Scientist: The target is a DUF4255 domain-containing protein from unclassified Nocardioides: MFISEVDQGLERLLREGLPFPEHVGDISFETPNDSWAATLSRLTVNLFLYQVERSSQPGRAPVVRSSEGGPAYQRRPQPMIDLGYLVSAWAGSPRDEHQLLSSVVSLLAGTPTLPERVAPEGLNSTVSLSLGGQLGPRDIWQGLGGKLRPCLLITATVATDTWDWELQAPAVEQISVLSNPSPIPPPRG

The starting minibinder is: PTIEEVFREVARIAAEVRADGRLSRRERRRALLHLQFIRMYARYNPDAAYDELMRWRREWRAQ

This is the structural model for those sequences.
């Protein structure tokens, strides 16, 4: 499932860029409400997925060569999905929280694309990372029933890999006949 | 140790890292960031923070 794979890639990126061992610091995807916050016993960077939307970025159309004598095919461009994360830093004082958040901002601002070295094996799309989101942080925190606190909004843009390909007629005809959903795409080349 | 004792020891070791001429700029920056996180953790558990600080210093010195 691509969302959990993006989560895992973000966690690996943060673990690589924030030099704290797991007993000192945690990467959490939990809802950052008051009850969760009360359980914290170590430094925590929280990434709360607050929005999943179709991206305005154009989809990608994978092209499969038939150099081995099989039929050629071409799939419709895969839809791109924007994953909105509310990123917050949790520590034992407001000064420490600002310093932890600064480290996160510096890392993510310098990382326009999830590096391949941290991408999980099942993640077949480049993941673009950008600062910002479509909602204001006030709206998100109000929806959680919490109070506004320092945070960073990021958007991860990824292709859905819900269709890989099927053995089809020539590529032009393939585009017009790929209308049924497939739960698992065929292996990619 | 108390939180304040951990803070003092982190500051002492950070000064050693800043003065270490063998470290590249990137290595120094990463070491200082690691020490900063140990210092922050001391507010949750100063004993564990001190243990981590001493382990980190031992590994750094062994390089």
């Amino acid at each position: 499932m691509f969302i959990s794979e993006v989560d895992q890639g973000l966690e690996r990126l943060l673990r690589e860029g924030l030099p704290f061992p797991e007993h000192v610091g945690d990467i959490s995807f939990e809802t950052p409400n008051d009850s969760w916050a009360a359980t914290l016993s170590r430094l925590t960077v929280n990434l709360f997925l607050y929005q999943v939307e179709r991206s305005s970025q154009p989809g990608r159309a994978p092209v499969v060569r038939s150099s081995e004598g099989g039929p050629a095919y071409q799939r419709r461009p895969q839809p791109m999905i924007d994953l909105g994360y509310l990123v917050s830093a949790w520590a034992g004082s407001p000064r420490d929280e600002h310093q932890l958040l600064s480290s996160v901002v510096s890392l993510l601002a310098g990382t326009p694309t999830l590096p391949e070295r941290v991408a999980p094996e099942g993640l077949n799309s480049t993941v673009s990372l950008s600062l910002g989101g479509q909602l204001g942080p006030r709206d998100i925190w109000q929806g959680l029933g919490g109070k506004l606190r320092p945070c960073l909004l990021i958007t991860a843009t990824v292709a859905t890999d819900t269709w890989d390909w099927e053995l089809q007629a020539p590529a032009v005809e393939q585009i017009s006949v790929l209308s049924n959903p497939s739960p698992i795409p065929p292996p990619r080349g | 140790p108390t939180i304040e004792e951990v803070f003092r020891e982190v500051a002492r070791i950070a000064a050693e890292v800043r003065a270490d001429g063998r470290l590249s700029r990137r290595e120094r920056r990463r070491a200082l960031l690691h020490l900063q996180f140990i210092r922050m953790y001391a507010r949750y558990n100063p004993d564990a923070a001190y243990d981590e600080l001493m382990r980190w210093r031992r590994e750094w010195r062994a390089q």

Colleague: All structures and binding effects here are predicted by computation, not measured.

Scientist: The first candidate is Y41→F + E52→A. Binder Y41, on helix 2, touches target V24 and R42 and hydrogen-bonds to H23's backbone. Binder E52, on helix 3, touches target P21 and hydrogen-bonds to H23. What happens?

Colleague: Predicted affinity is higher, so this becomes the reference. F41 keeps the V24 and R42 contacts, while A52 only grazes H23 and V24. Both hydrogen bonds go, so perhaps they scarcely repay the cost of shedding water. Neither swap can be credited alone.

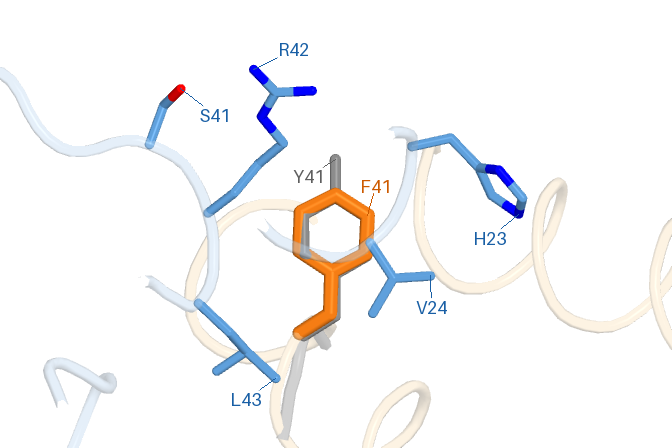
Y41→F beside target H23, V24 and R42, with the old side chain gray, the new one orange and target residues blue. In every panel, a dashed line is a polar contact in that particular model; the text follows the consensus of the predictions, so the two can differ.

Scientist: What about Q36→F? That helix 2 glutamine hydrogen-bonds to target Q99.

Colleague: It is expected to reduce affinity sharply. Phenylalanine cannot make that bond and finds no lasting contact, which suggests the site needs a polar partner.

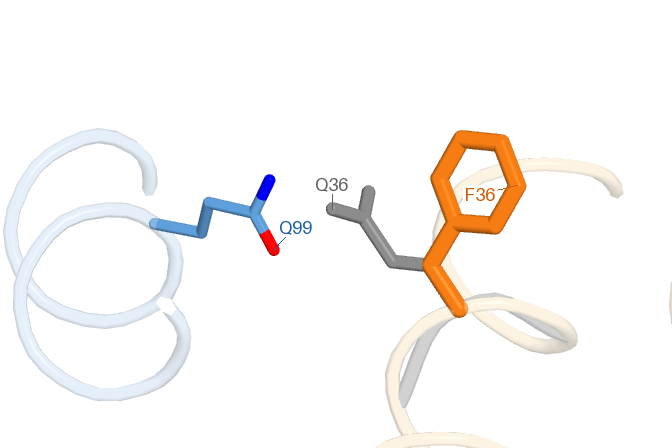
Q36→F near target Q99.

Scientist: And F41→W, enlarging the ring that rests on target V24 and R42?

Colleague: Predicted affinity is lower. W41 trades both contacts for target H23, and binder F37 loses target L43. The larger ring probably fits poorly.

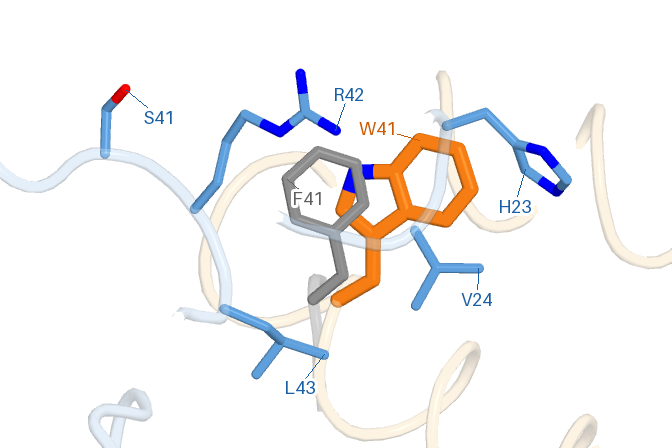
F41→W with target H23, V24, R42 and L43.

Scientist: Binder L33, on helix 2, lies against target P19. How does L33→R fare?

Colleague: Predicted affinity is much lower. R33 keeps P19 and hydrogen-bonds to target G17's backbone, but binder R30 loses P19 and its bonds to the E16 and G17 backbones. The new arginine may displace its neighbor.

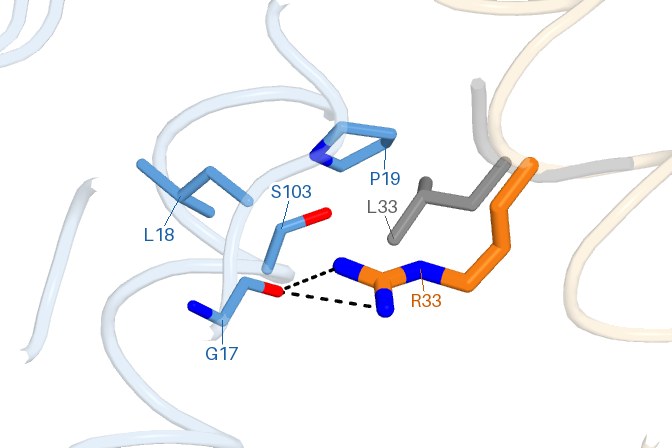
L33→R near target G17 and P19.

Scientist: Next is Y44→H. This helix 2 tyrosine covers target S41, R42, L43, A91 and G92, and hydrogen-bonds to A91's backbone.

Colleague: That is expected to reduce affinity. Histidine loses L43, G92 and the hydrogen bond, probably because it is too short to span the patch.

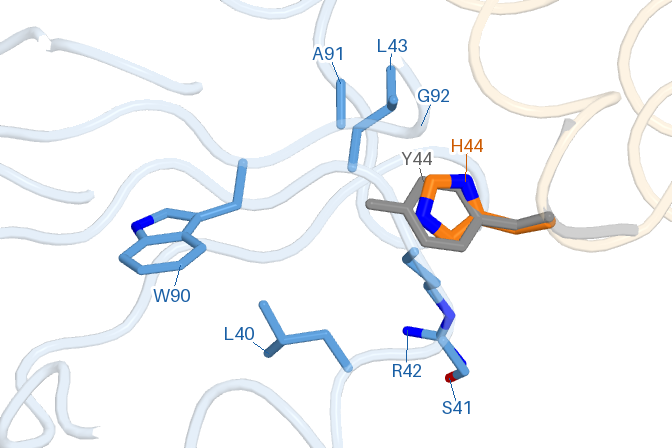
Y44→H among target S41, R42, L43, A91 and G92.

Scientist: Binder A52 only brushes target H23 and V24. What does A52→Q do?

Colleague: It gives much lower predicted affinity. Q52 hydrogen-bonds to H23, but binder R30, H34 and F37 lose target P19, P21 and L43, respectively. Despite gains elsewhere, including a salt bridge from binder R39 to target D96, the longer side chain may unsettle the fit.

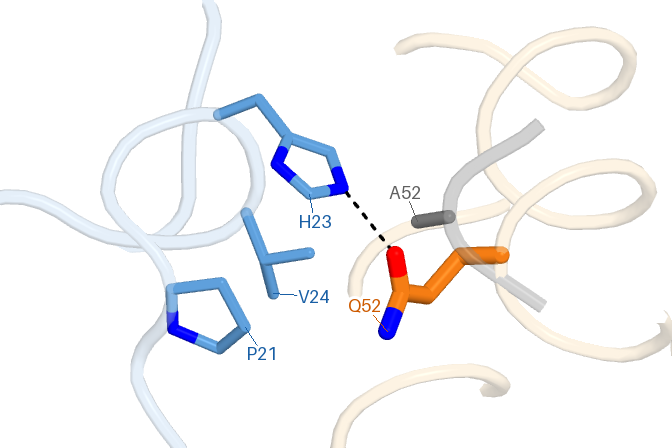
A52→Q near target P21, H23 and V24.

Scientist: Back at the leucine on target P19, what about L33→W?

Colleague: Expect a large reduction in affinity. W33 touches target L18, P19 and S103, hydrogen-bonding to the serine, yet binder R30 loses the same contacts as with R33. Both bulky replacements seem to crowd it out.

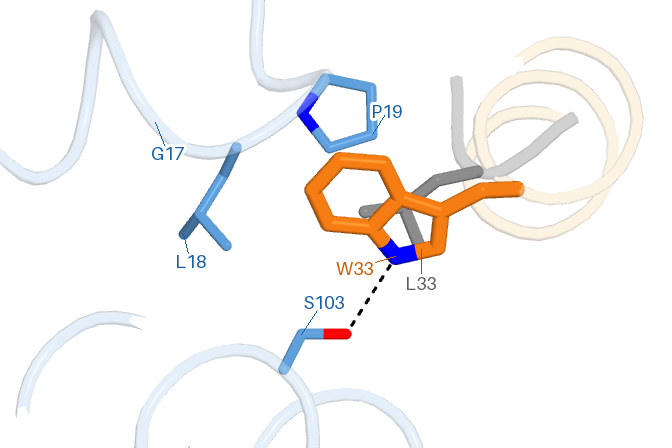
L33→W with target L18, P19 and S103.

Scientist: Binder R55, on helix 3, leans on target H23 and hydrogen-bonds to it. And R55→V?

Colleague: Predicted affinity is about the same, and the reference stays. Valine makes no steady contact, so that interaction appears dispensable.

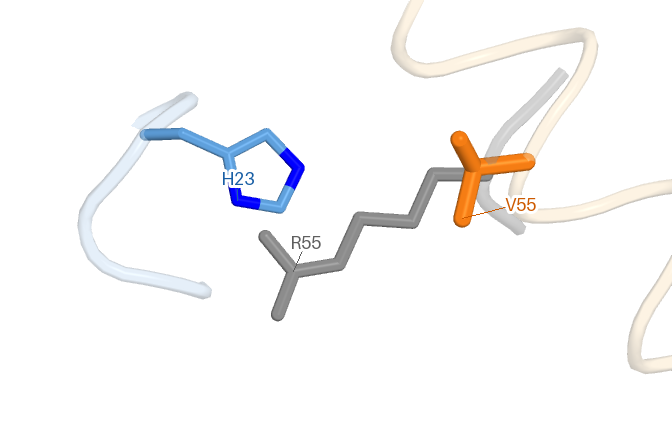
R55→V near target H23.

Scientist: How about R30→Q? This helix 2 arginine touches target P19 and hydrogen-bonds to the E16 and G17 backbones.

Colleague: The swap is expected to reduce affinity greatly. Glutamine loses both bonds and hardly reaches P19. Arginine's length and hydrogen-bond donors likely suit those backbone carbonyls, which fits the results at binder position 33.

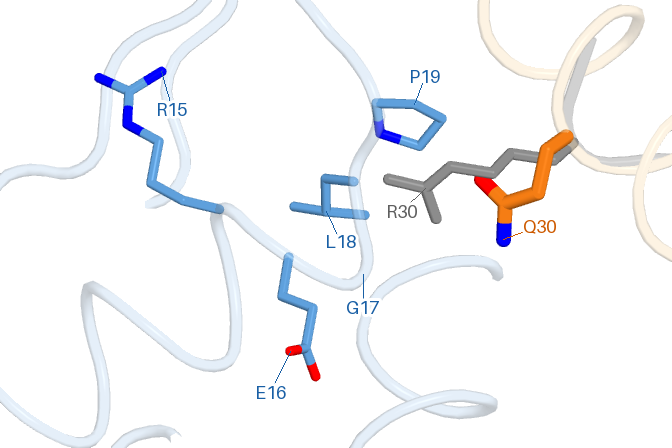
R30→Q beside target E16, G17 and P19.

Scientist: What if the ring on target V24 and R42 gives way to a charge, F41→R?

Colleague: Predicted affinity comes out lower. R41 touches target V24 and H23 and hydrogen-bonds to H23's backbone, but its positive charge sits near target R42. Repulsion may outweigh the new bond.

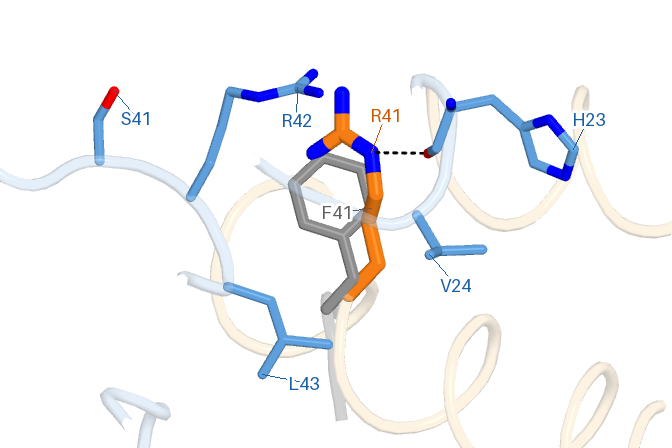
F41→R with target H23, V24 and R42.

Scientist: Now Y44→M + R55→Y. Binder Y44 spans target S41 to L43, A91 and G92, while R55 bonds to target H23.

Colleague: Together they are expected to reduce affinity. M44 loses G92 and the A91 backbone bond, and Y55 touches H23 without hydrogen bonding. Since position 55 tolerates valine, losing Y44 is the likelier cause, though the pair doesn't isolate it.

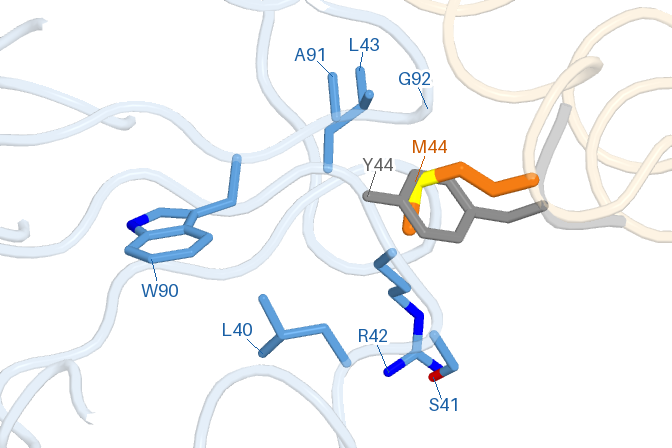
Y44→M among target S41, R42, L43, A91 and G92.

Scientist: In the reference, H34 on helix 2 rests against target P19 and P21. What comes of H34→S?

Colleague: This is expected to enhance affinity, and it becomes the reference. Serine keeps P21 and hydrogen-bonds to P19's backbone. Binder F37, I38 and R43 gain target L18, P21 and S93, respectively, although R30 loses its G17 bond. A small side chain may let the helix settle closer to the proline-rich loop.

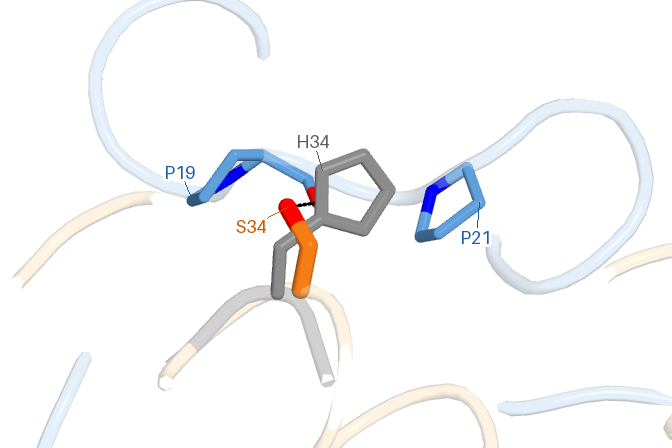
H34→S beside target P19 and P21.

Scientist: With binder I38 now touching target P21, what about I38→V?

Colleague: Predicted affinity is essentially unchanged, so I38 stays. Valine still meets P21, suggesting either branched nonpolar side chain serves.

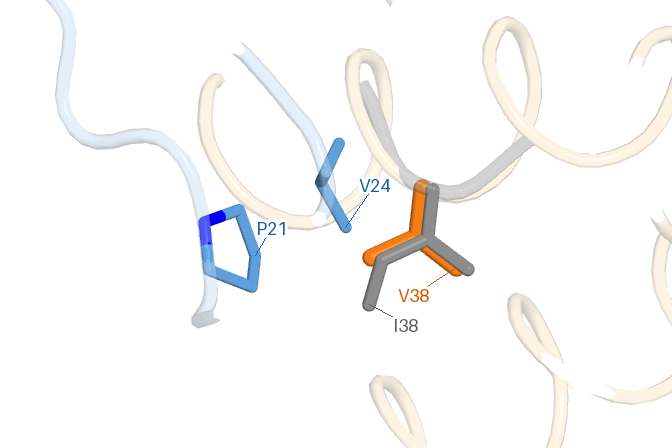
I38→V near target P21 and V24.

Scientist: Consider F37→Y + R43→S, both on helix 2. Binder F37 nestles among target L18, P19, F20, L43 and L100. Binder R43 touches target G92 and S93 and forms a salt bridge with D96.

Colleague: Predicted affinity holds about level, and the reference is kept. Y37 retains the packing, adds P21, and hydrogen-bonds to target S103 and L18's backbone. S43 only skims D96, while binder L33 and S34 lose their P19 contacts. Gains and losses may cancel, or both swaps may matter little.

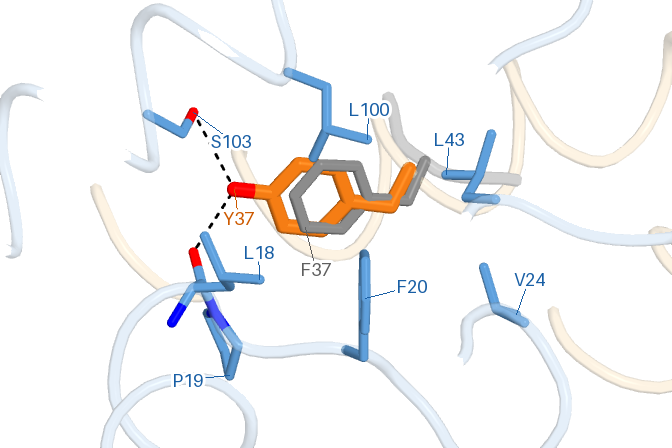
F37→Y among target L18, P19, F20, L43, L100 and S103.

Scientist: And F37→W + F41→M? One ring fills that hydrophobic patch, and the other lies on target V24 and R42.

Colleague: Predicted affinity is lower for this candidate. M41 keeps its partners and adds target L43. W37 bonds to P19's backbone and gains V24 and S103 but leaves L18 and L43. Binder S34 loses both prolines, and Q36 loses target Q99. Tryptophan's bulk could be shifting the helix, though methionine may contribute.

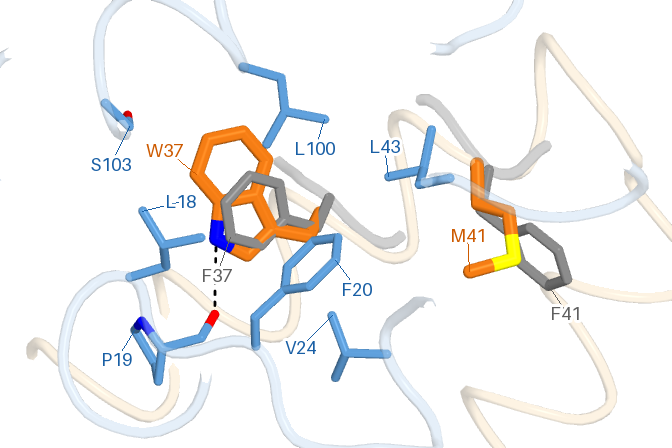
F37→W + F41→M with target L18, P19, F20, V24, L43 and L100.

Scientist: What about S34→R + I38→D? Both binder residues touch target P21, and S34 bonds to P19's backbone.

Colleague: Affinity is expected to be far lower. R34 touches both prolines without the hydrogen bond, and D38 leaves P21, scarcely reaching target V24. Charges probably suit this largely nonpolar stretch poorly, but either swap could be responsible.

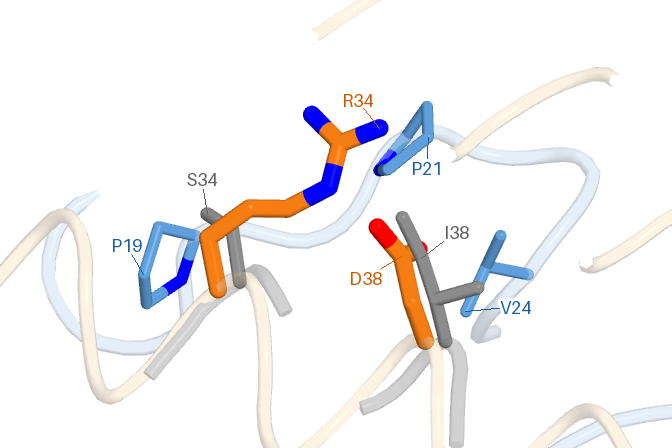
S34→R + I38→D near target P19, P21 and V24.

Scientist: Binder R57, on helix 3, has no steady target contact. What does R57→Y do?

Colleague: Predicted affinity barely moves, and the reference stands. Tyrosine makes no lasting contact either, consistent with a position outside the interface.

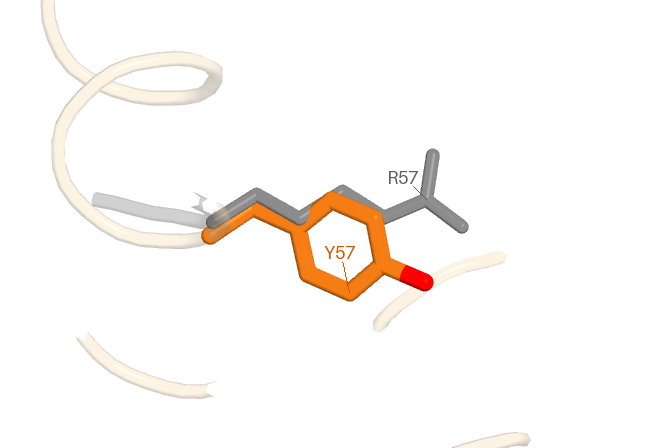
R57→Y, with no target residue close enough to draw.

Scientist: Which candidate is best overall?

Colleague: The one carrying H34→S + Y41→F + E52→A, with much higher predicted affinity than the start and a confidently modelled interface. Its sequence is: PTIEEVFREVARIAAEVRADGRLSRRERRRALLSLQFIRMFARYNPDAAYDALMRWRREWRAQ

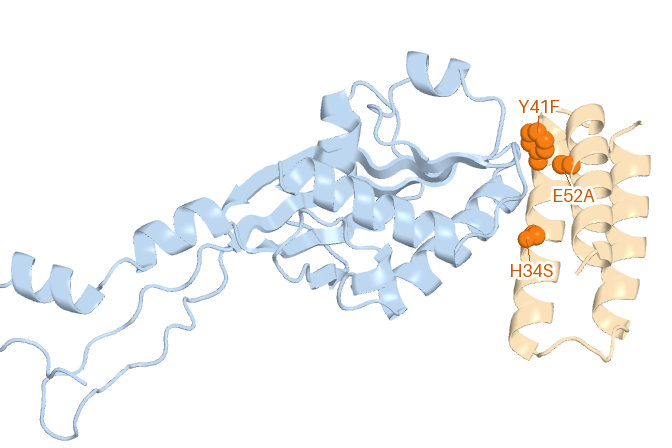
The final complex, with the target pale blue, the binder pale orange and the changed side chains as orange spheres.

Scientist: So what does this target want from a binder?

Colleague: The predictions favor an interface carried mainly by helix 2, with moderately sized hydrophobic side chains at its center. That means F37, or possibly tyrosine, in the patch around target F20 and L100, F41 on target V24 and R42, and L33 on target P19. Isoleucine or valine at 38 meets target P21. Binder M40 on target L43, D96 and Q99, and W56 on P21, also make contact but are untested.

Around that center, they favor specific hydrogen bonds: R30 to target E16's backbone, a small S34 to P19's backbone, Q36 to Q99, and Y44 to A91's backbone. Binder R43 pairs with target D96, though its necessity is unclear. Position 52 does best small, while 55 and 57 appear tolerant.

They disfavor bulk at 33, tryptophan or positive charge at 41, and the charged pair at 34 and 38. Extra hydrogen bonds to target H23 bring no evident benefit, and new contacts that come at the expense of binder R30 go with much lower predicted affinity.